Nanobody design against a CENP-V/GFA domain-containing protein

The surface this nanobody covers on the CENP-V/GFA domain-containing protein from leotiomyceta is a largely nonpolar patch of strands, bordered by a short helix, proline-bearing loops and the end of the chain. All structures and binding effects here are model predictions, and experiments might show something different.

Target sequence: MATTGSCSCGNIKWAFSGEPIVSCICHCNRCKRSNGSLCSLNLIVPAPSFRLPSGTPKAFTTQGGSGADATSHFCENCGSQLYITSSAAPGLVIIKSGTIDDVGLLEEKFKPTVEIHCDSKLGFVPNLTATSFAGQMPR

Starting nanobody: QVQLVESGGGLVQAGDSLRLSCAASGRTEFIYIMGWFRQAPGKERERVASILVAVGETDYADSVKGRFTISRDNAKRTLYLQMNTLKPEDTAVYYCAARWLFGDWYWGQGTQVTVSS

In silico complex, binder last:
Amino acid sequence: MATTGSCSCGNIKWAFSGEPIVSCICHCNRCKRSNGSLCSLNLIVPAPSFRLPSGTPKAFTTQGGSGADATSHFCENCGSQLYITSSAAPGLVIIKSGTIDDVGLLEEKFKPTVEIHCDSKLGFVPNLTATSFAGQMPR
Amino acid sequence: QVQLVESGGGLVQAGDSLRLSCAASGRTEFIYIMGWFRQAPGKERERVASILVAVGETDYADSVKGRFTISRDNAKRTLYLQMNTLKPEDTAVYYCAARWLFGDWYWGQGTQVTVSS
């Protein structure tokens, strides 16, 4: 069964098969800036499970302090950010969950179970999941 | 915390086969990739083979393609490396490795493989 999503204007469509590895919330400042929001909501999937049935997103790459690249893939027509790839996370696609076609899945099947970079969580935001980490997941 | 324990190394003749095992324990639920690396004396550690845990997709260094096979038993949380047609240049300490989502690699202690001609 495939899960689908799209940008706001519909030009770009993504899909993944099977289950995500995790549904998570990230409170880091990069996520706040890239989304213009409190945090990001992410579906992390194996790259072989992910495809672009329609459209080609534009890419924007930044380099982190570790030297690893992070690439935002977005619709150049409507501005929607669809997913992230990174050289620090080989073999993964980090889908922006808000671009899912069936948002009801975010309440049920794909409800976030983990939140990370909680040291950067805005103070008025309560804990949103049962499992939280101050930074990345523990070593 | 993840613990990785390798076994199955030893001394063999060129042309022989060996099967390495790696038992993973602890908090393994967020491991997304596992692999085997090796380090020969005086050389840098190199990736030998890797596997994406959720989907089973594999990747191999060119020097081992066709001879080595990586596999994983999800129920036993065990990673394997089947090494066929061993050559003296395969002599190295072999390390099991695993990587958490958003984290660095965890490493085993290594197991010695020695291939005599």

Residues are numbered sequentially along each chain, not by an antibody scheme. Every substitution is in the nanobody, and each candidate is built on and compared with the working design, the best so far.

The first candidate is Ala54→Gln in CDR2, where alanine only grazes target Pro46. Predicted binding is stronger, and Gln54 enters the working design. It packs against the target's Ile21 and Pro46 and hydrogen-bonds to the backbone of Glu19, so the gain probably comes from a longer reach and a polar tip.

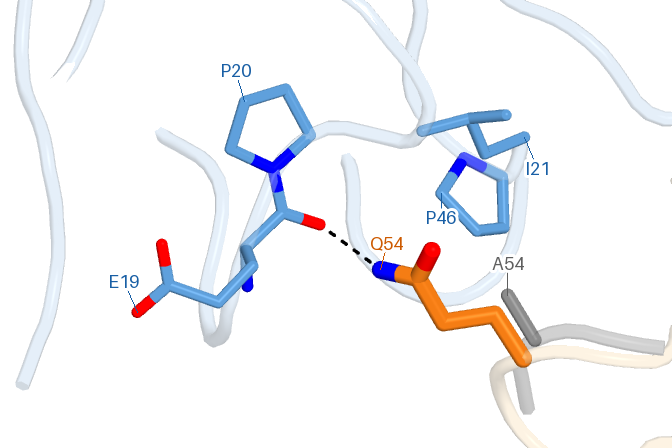
Ala54→Gln near target Glu19, Ile21 and Pro46, with the old side chain gray, the new one orange and target residues blue. Dashes in these pictures mark polar contacts in a single prediction; the text counts only contacts that most of the models share.

Tyr32→Met, in CDR1, replaces a residue that hydrogen-bonds to the target's Pro90 backbone and rests on Leu92. This is expected to hurt badly, and no reliable bound arrangement emerges. Methionine offers neither a rigid ring nor a hydroxyl, and either could matter.

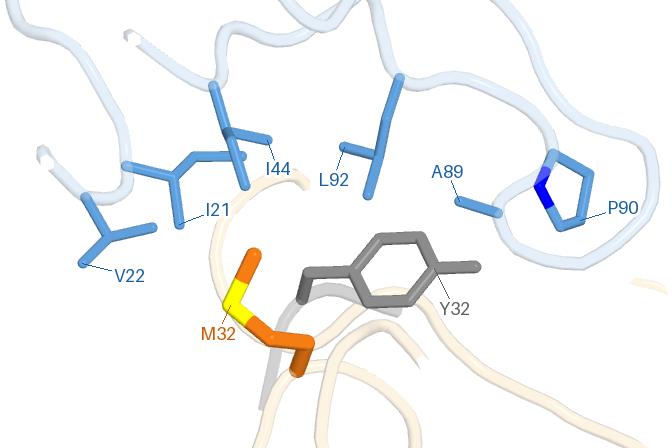
Tyr32→Met near target Pro90 and Leu92.

Leu52→Ile alters a CDR2 side chain lying against target Pro48 and Gly91. Predicted binding is much weaker, and the nanobody's placement becomes uncertain. Since the two residues are isomers, shape is the likely cause: isoleucine branches closer to the backbone.

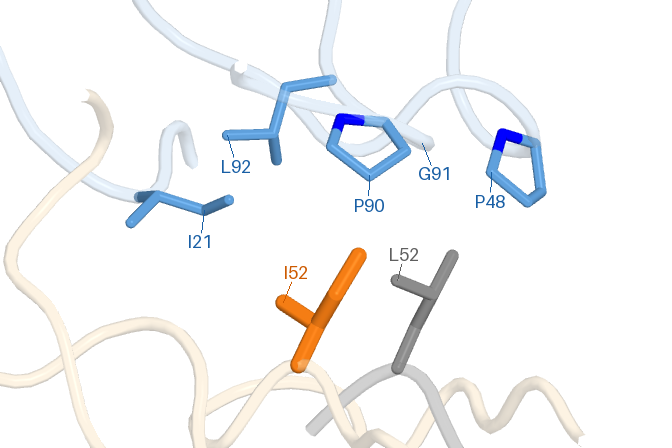
Leu52→Ile near target Pro48 and Gly91.

Phe30→Leu is next paired with Tyr32→Met. In CDR1, Phe30 touches target Val114 and Met137, while Tyr32 holds Pro90 and Leu92. The pair is expected to hurt greatly and yields no dependable complex. Met32 does this alone, so the effect of Leu30 remains unknown.

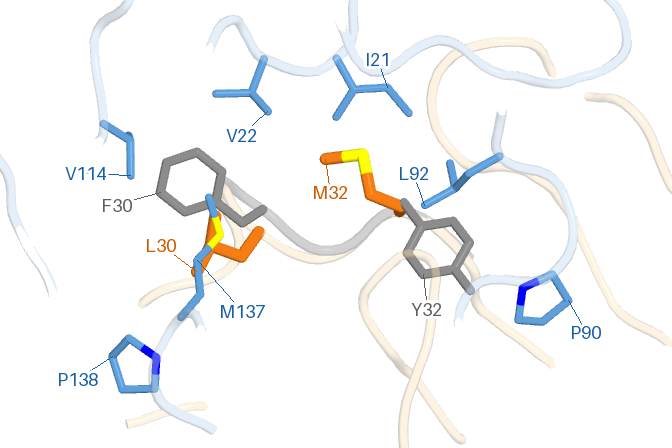
Phe30→Leu and Tyr32→Met near target Pro90, Leu92, Val114 and Met137.

In CDR3, Leu101→Glu changes a residue nestled among the target's Val22, Ile44, Leu92 and Met137. Predicted binding is far weaker, with no clear docking position. Burying a carboxylate among these nonpolar side chains would probably cost it its water without supplying a partner.

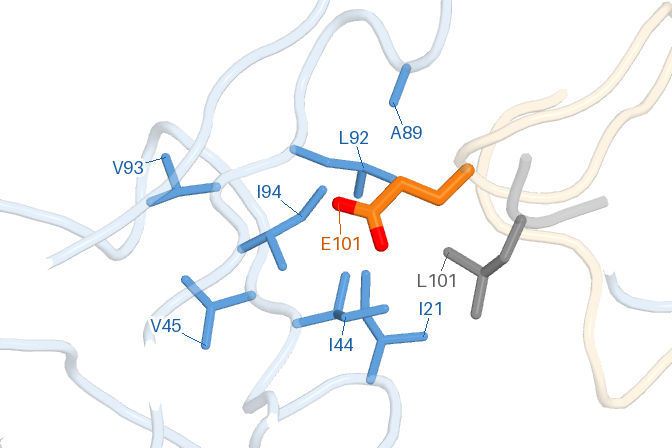
Leu101→Glu near target Ile21, Ile44 and Leu92.

Tyr32→His comes with Arg99→Pro in CDR3. The original residues hydrogen-bond to the target backbone at Pro90 and Ala88 respectively, and Tyr32 also touches Leu92. Together the changes are expected to hurt severely, and the complex cannot be modelled with confidence. Histidine may be too short, or proline may distort the loop; the two effects cannot be separated.

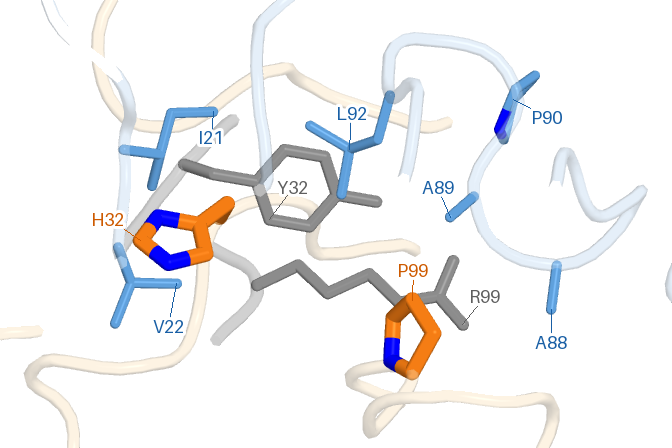
Tyr32→His and Arg99→Pro near target Ala88, Pro90 and Leu92.

Another candidate combines Glu57→Ser in CDR2 with Trp100→Arg in CDR3. Glu57 lies on target Pro48, and Trp100 on Met137 and Pro138. Predicted binding is stronger, and both substitutions are carried forward. Ser57 still touches Pro48, while Arg100 keeps Met137 and hydrogen-bonds to the Pro138 backbone. Nanobody Phe102 gains a contact with target Val22 and a backbone-to-backbone hydrogen bond with Met137, though nanobody Leu101 loses Leu92 and Met137. Better bonding to the target's tail may explain the gain, but neither substitution can be credited alone.

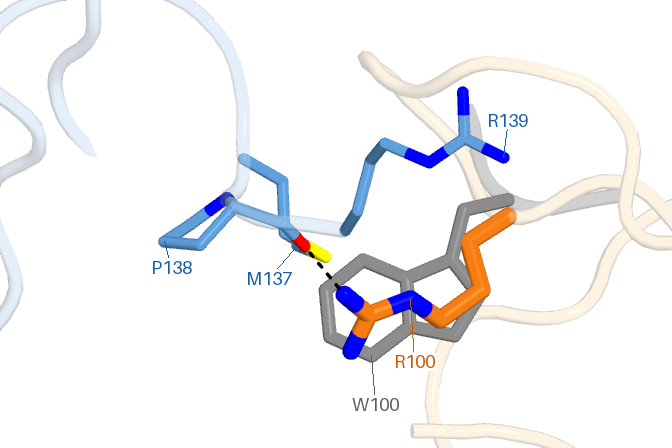
Trp100→Arg near target Met137, Pro138 and Arg139.

Tyr32→Phe and Leu52→Tyr together alter the residues contacting target Pro90 and Leu92, and Pro48 and Gly91, respectively. Predicted binding is much weaker. Phe32 packs on the target's Ile21, Gly91 and Leu92 without the Pro90 hydrogen bond, and Tyr52 adds Pro46 to the leucine's contacts. Among other shifts, nanobody Gln54 loses its bond to target Glu19. The added packing seems not to compensate for the lost hydrogen bonds, although either substitution could be responsible.

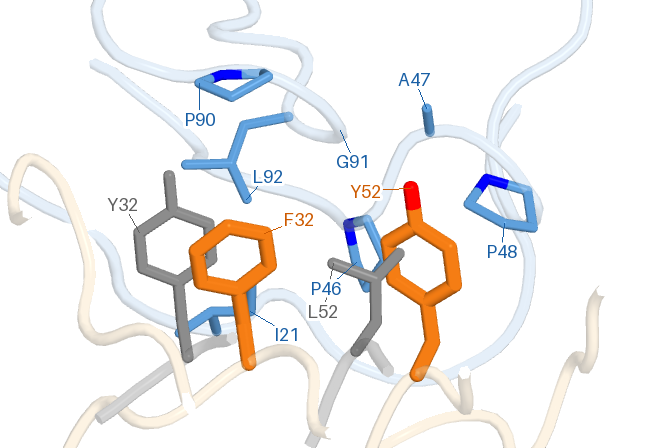
Tyr32→Phe and Leu52→Tyr near target Pro46, Pro48, Pro90, Gly91 and Leu92.

Phe102→Ile changes a CDR3 residue whose ring meets target Val22, Cys24, Ile44, Ile116, Gln136 and Met137, and whose backbone bonds to Met137. It is expected to hurt greatly, leaving no trustworthy binding geometry. A smaller, branched side chain probably cannot span this broad site.

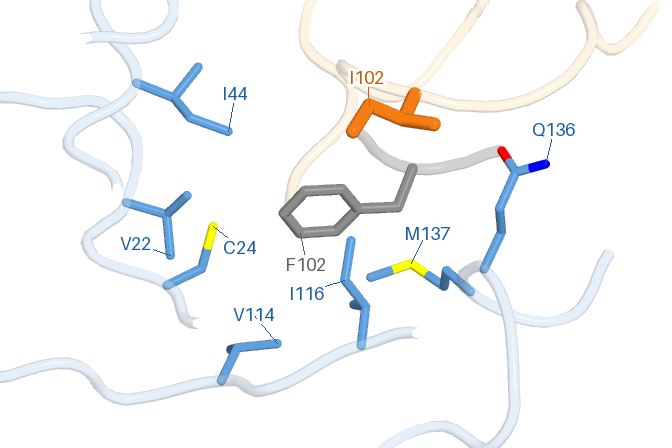
Phe102→Ile near target Val22, Cys24, Ile44, Ile116 and Met137.

Ile33→Met affects a CDR1 residue that just brushes target Pro90. This is expected to help, and the working design takes Met33. The methionine packs on Pro90, plausibly because an unbranched chain reaches farther. Nanobody Arg99 also meets Pro90 and Leu101 meets target Ile21, while Phe102 gives up its Val22 contact and its backbone bond to Met137.

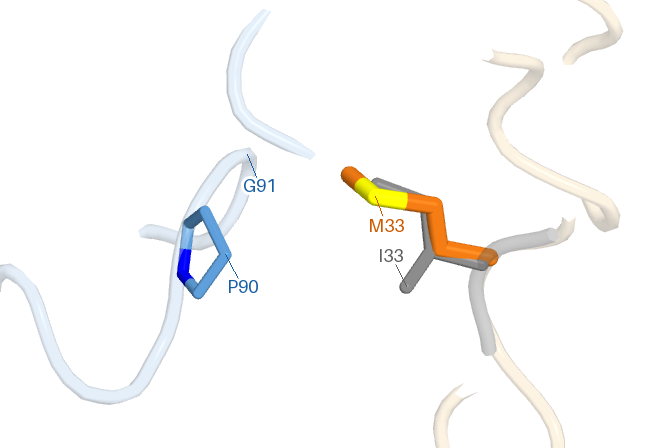
Ile33→Met near target Pro90 and Gly91.

Gln54→Ile revisits the residue that bonds to the target's Glu19 backbone and packs on Pro46. Predicted binding is far weaker. Ile54 makes only glancing contact with target Ile21. Like alanine, it lacks a polar tip, which supports the idea that reaching Glu19 matters.

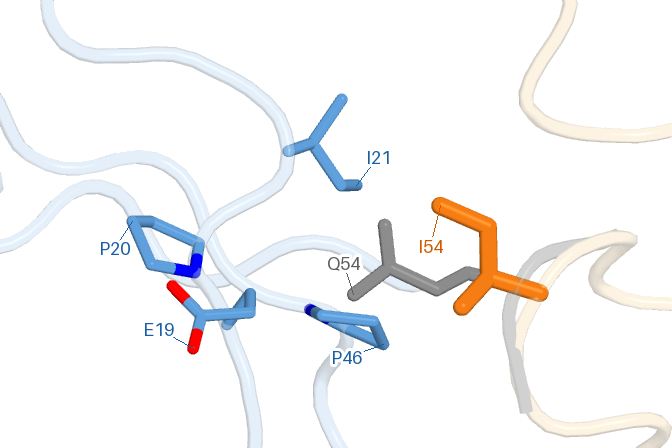
Gln54→Ile near target Glu19, Ile21 and Pro46.

With Arg99→Leu, the residue replaced hydrogen-bonds to the target's Ala88 backbone and leans on Pro90. Predicted binding is stronger, so Leu99 is kept. It retains only the Pro90 contact, and packing also lapses between nanobody Leu101 and target Ile21, and between nanobody Tyr106 and target Arg139. The contacts do not explain the gain, though leucine may be easier than a charged residue to bury against proline.

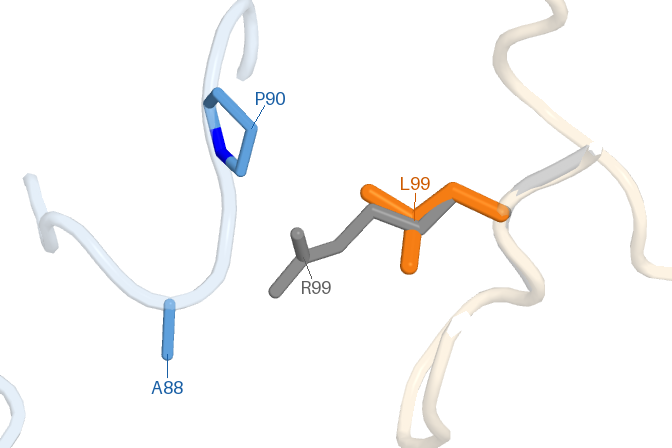
Arg99→Leu near target Ala88 and Pro90.

Tyr32→Asp is combined with Arg100→His. Tyr32 still engages target Pro90 and Leu92, while Arg100 now bonds to the backbone of Met137 and Pro138 and packs on Met137 and Arg139. The combination is expected to hurt badly and produces no convincing complex. A short acid seems ill suited to the tyrosine's nonpolar site, but histidine's shorter reach could also contribute.

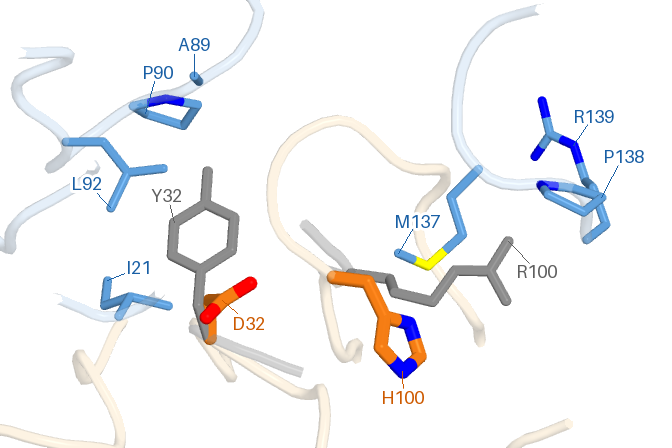
Tyr32→Asp and Arg100→His near target Pro90, Leu92, Met137, Pro138 and Arg139.

Leu99→Val shortens the side chain resting on target Pro90. Predicted binding is weaker. Valine makes no lasting contact with the target, suggesting that this position needs enough length as well as nonpolar character.

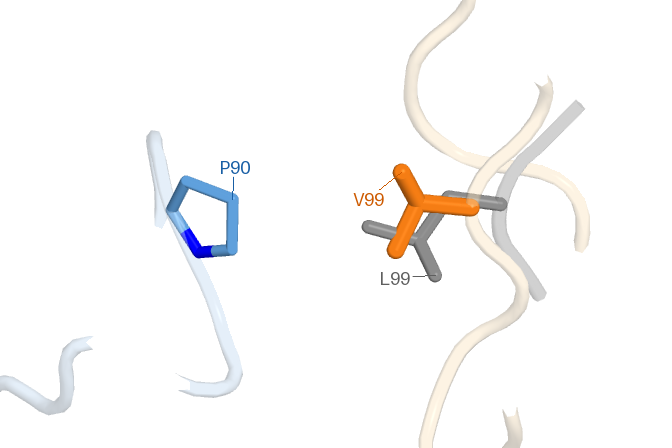
Leu99→Val near target Pro90.

Ile31→Val trims a CDR1 residue with no consistent target contact. Predicted binding is about the same, and Ile31 stays. Valine does not engage the target either, which probably explains the indifference.

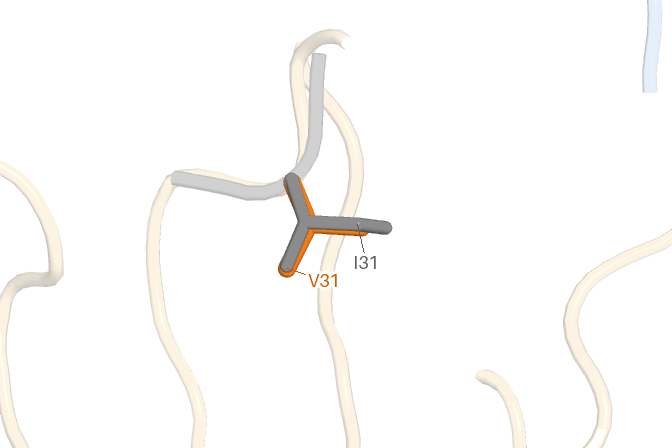
Ile31→Val, with no target residue near enough to draw.

Glu29→Asp shortens another CDR1 residue that has no regular partner on the target. It is expected neither to help nor to hurt, so Glu29 remains. Aspartate keeps the charge and likewise stays off the interface.

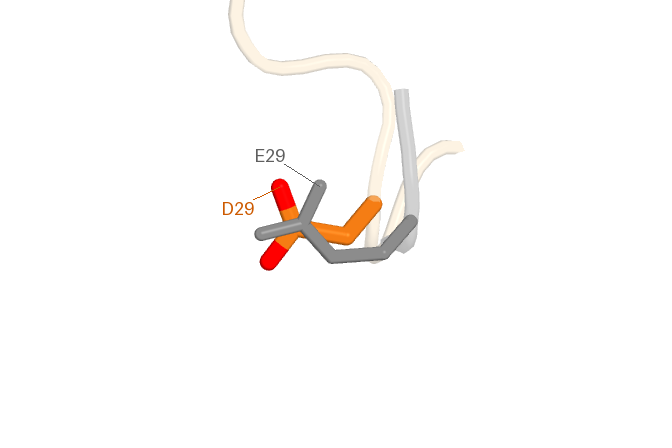
Glu29→Asp, with no target residue near enough to draw.

Val55→Phe enlarges a CDR2 residue that sits on target Pro46. Predicted binding is much weaker, even though the ring touches the target's Pro46, Pro48 and Ser49. The contacts alone do not account for this, but the extra bulk may disturb how CDR2 sits beside the helix.

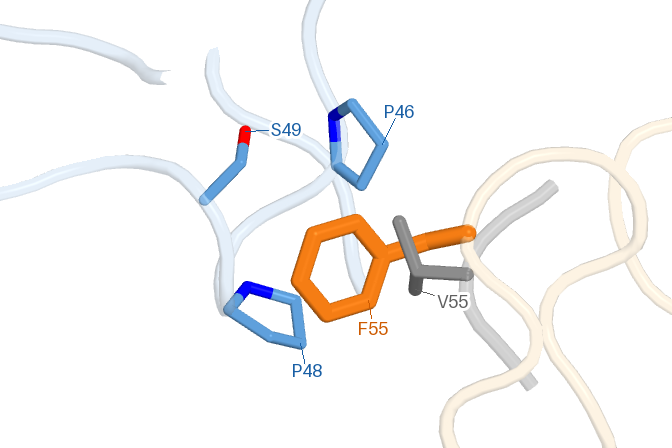
Val55→Phe near target Pro46, Pro48 and Ser49.

The best design overall carries Ile33→Met, Ala54→Gln, Glu57→Ser, Arg99→Leu and Trp100→Arg. Its predicted binding is much stronger than that of the starting nanobody, and its interface is modelled with confidence.

Final nanobody: QVQLVESGGGLVQAGDSLRLSCAASGRTEFIYMMGWFRQAPGKERERVASILVQVGSTDYADSVKGRFTISRDNAKRTLYLQMNTLKPEDTAVYYCAALRLFGDWYWGQGTQVTVSS

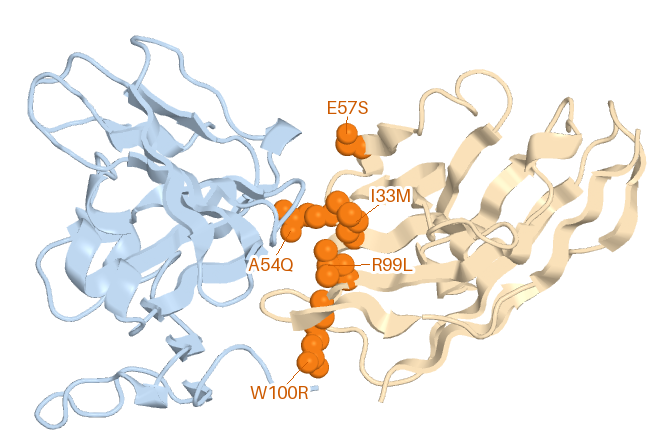
The final complex, with the target pale blue, the nanobody pale orange and side chains that differ from the start as orange spheres.

Against this target, the predictions favor a nonpolar CDR3 core, with nanobody Leu101 on target Val22 and Ile44, and the Phe102 ring across Cys24, Ile44, Ile116 and Met137. Around target Pro90, they favor tyrosine at nanobody position 32 to bond to the backbone, and nonpolar side chains long enough to reach the proline at 33 and 99. In CDR2, they favor Leu52 against target Pro48 and Gly91, a compact residue at 55, and a long polar one at 54 that reaches the Glu19 backbone. At the target's tail, nanobody Arg100 supplies backbone hydrogen bonds, though it is favored only as a pair with Ser57. Nanobody Asp104 forms a salt bridge with target Arg139, but its importance is untested.

The predictions argue against an acid at 101, a bulky ring at 55, and the beta-branched replacements tried at 52, 54, 99 and 102. Every candidate lacking Tyr32 is expected to bind far more weakly, although only methionine is tested there alone. Conservative changes at 29 and 31 appear to make little difference.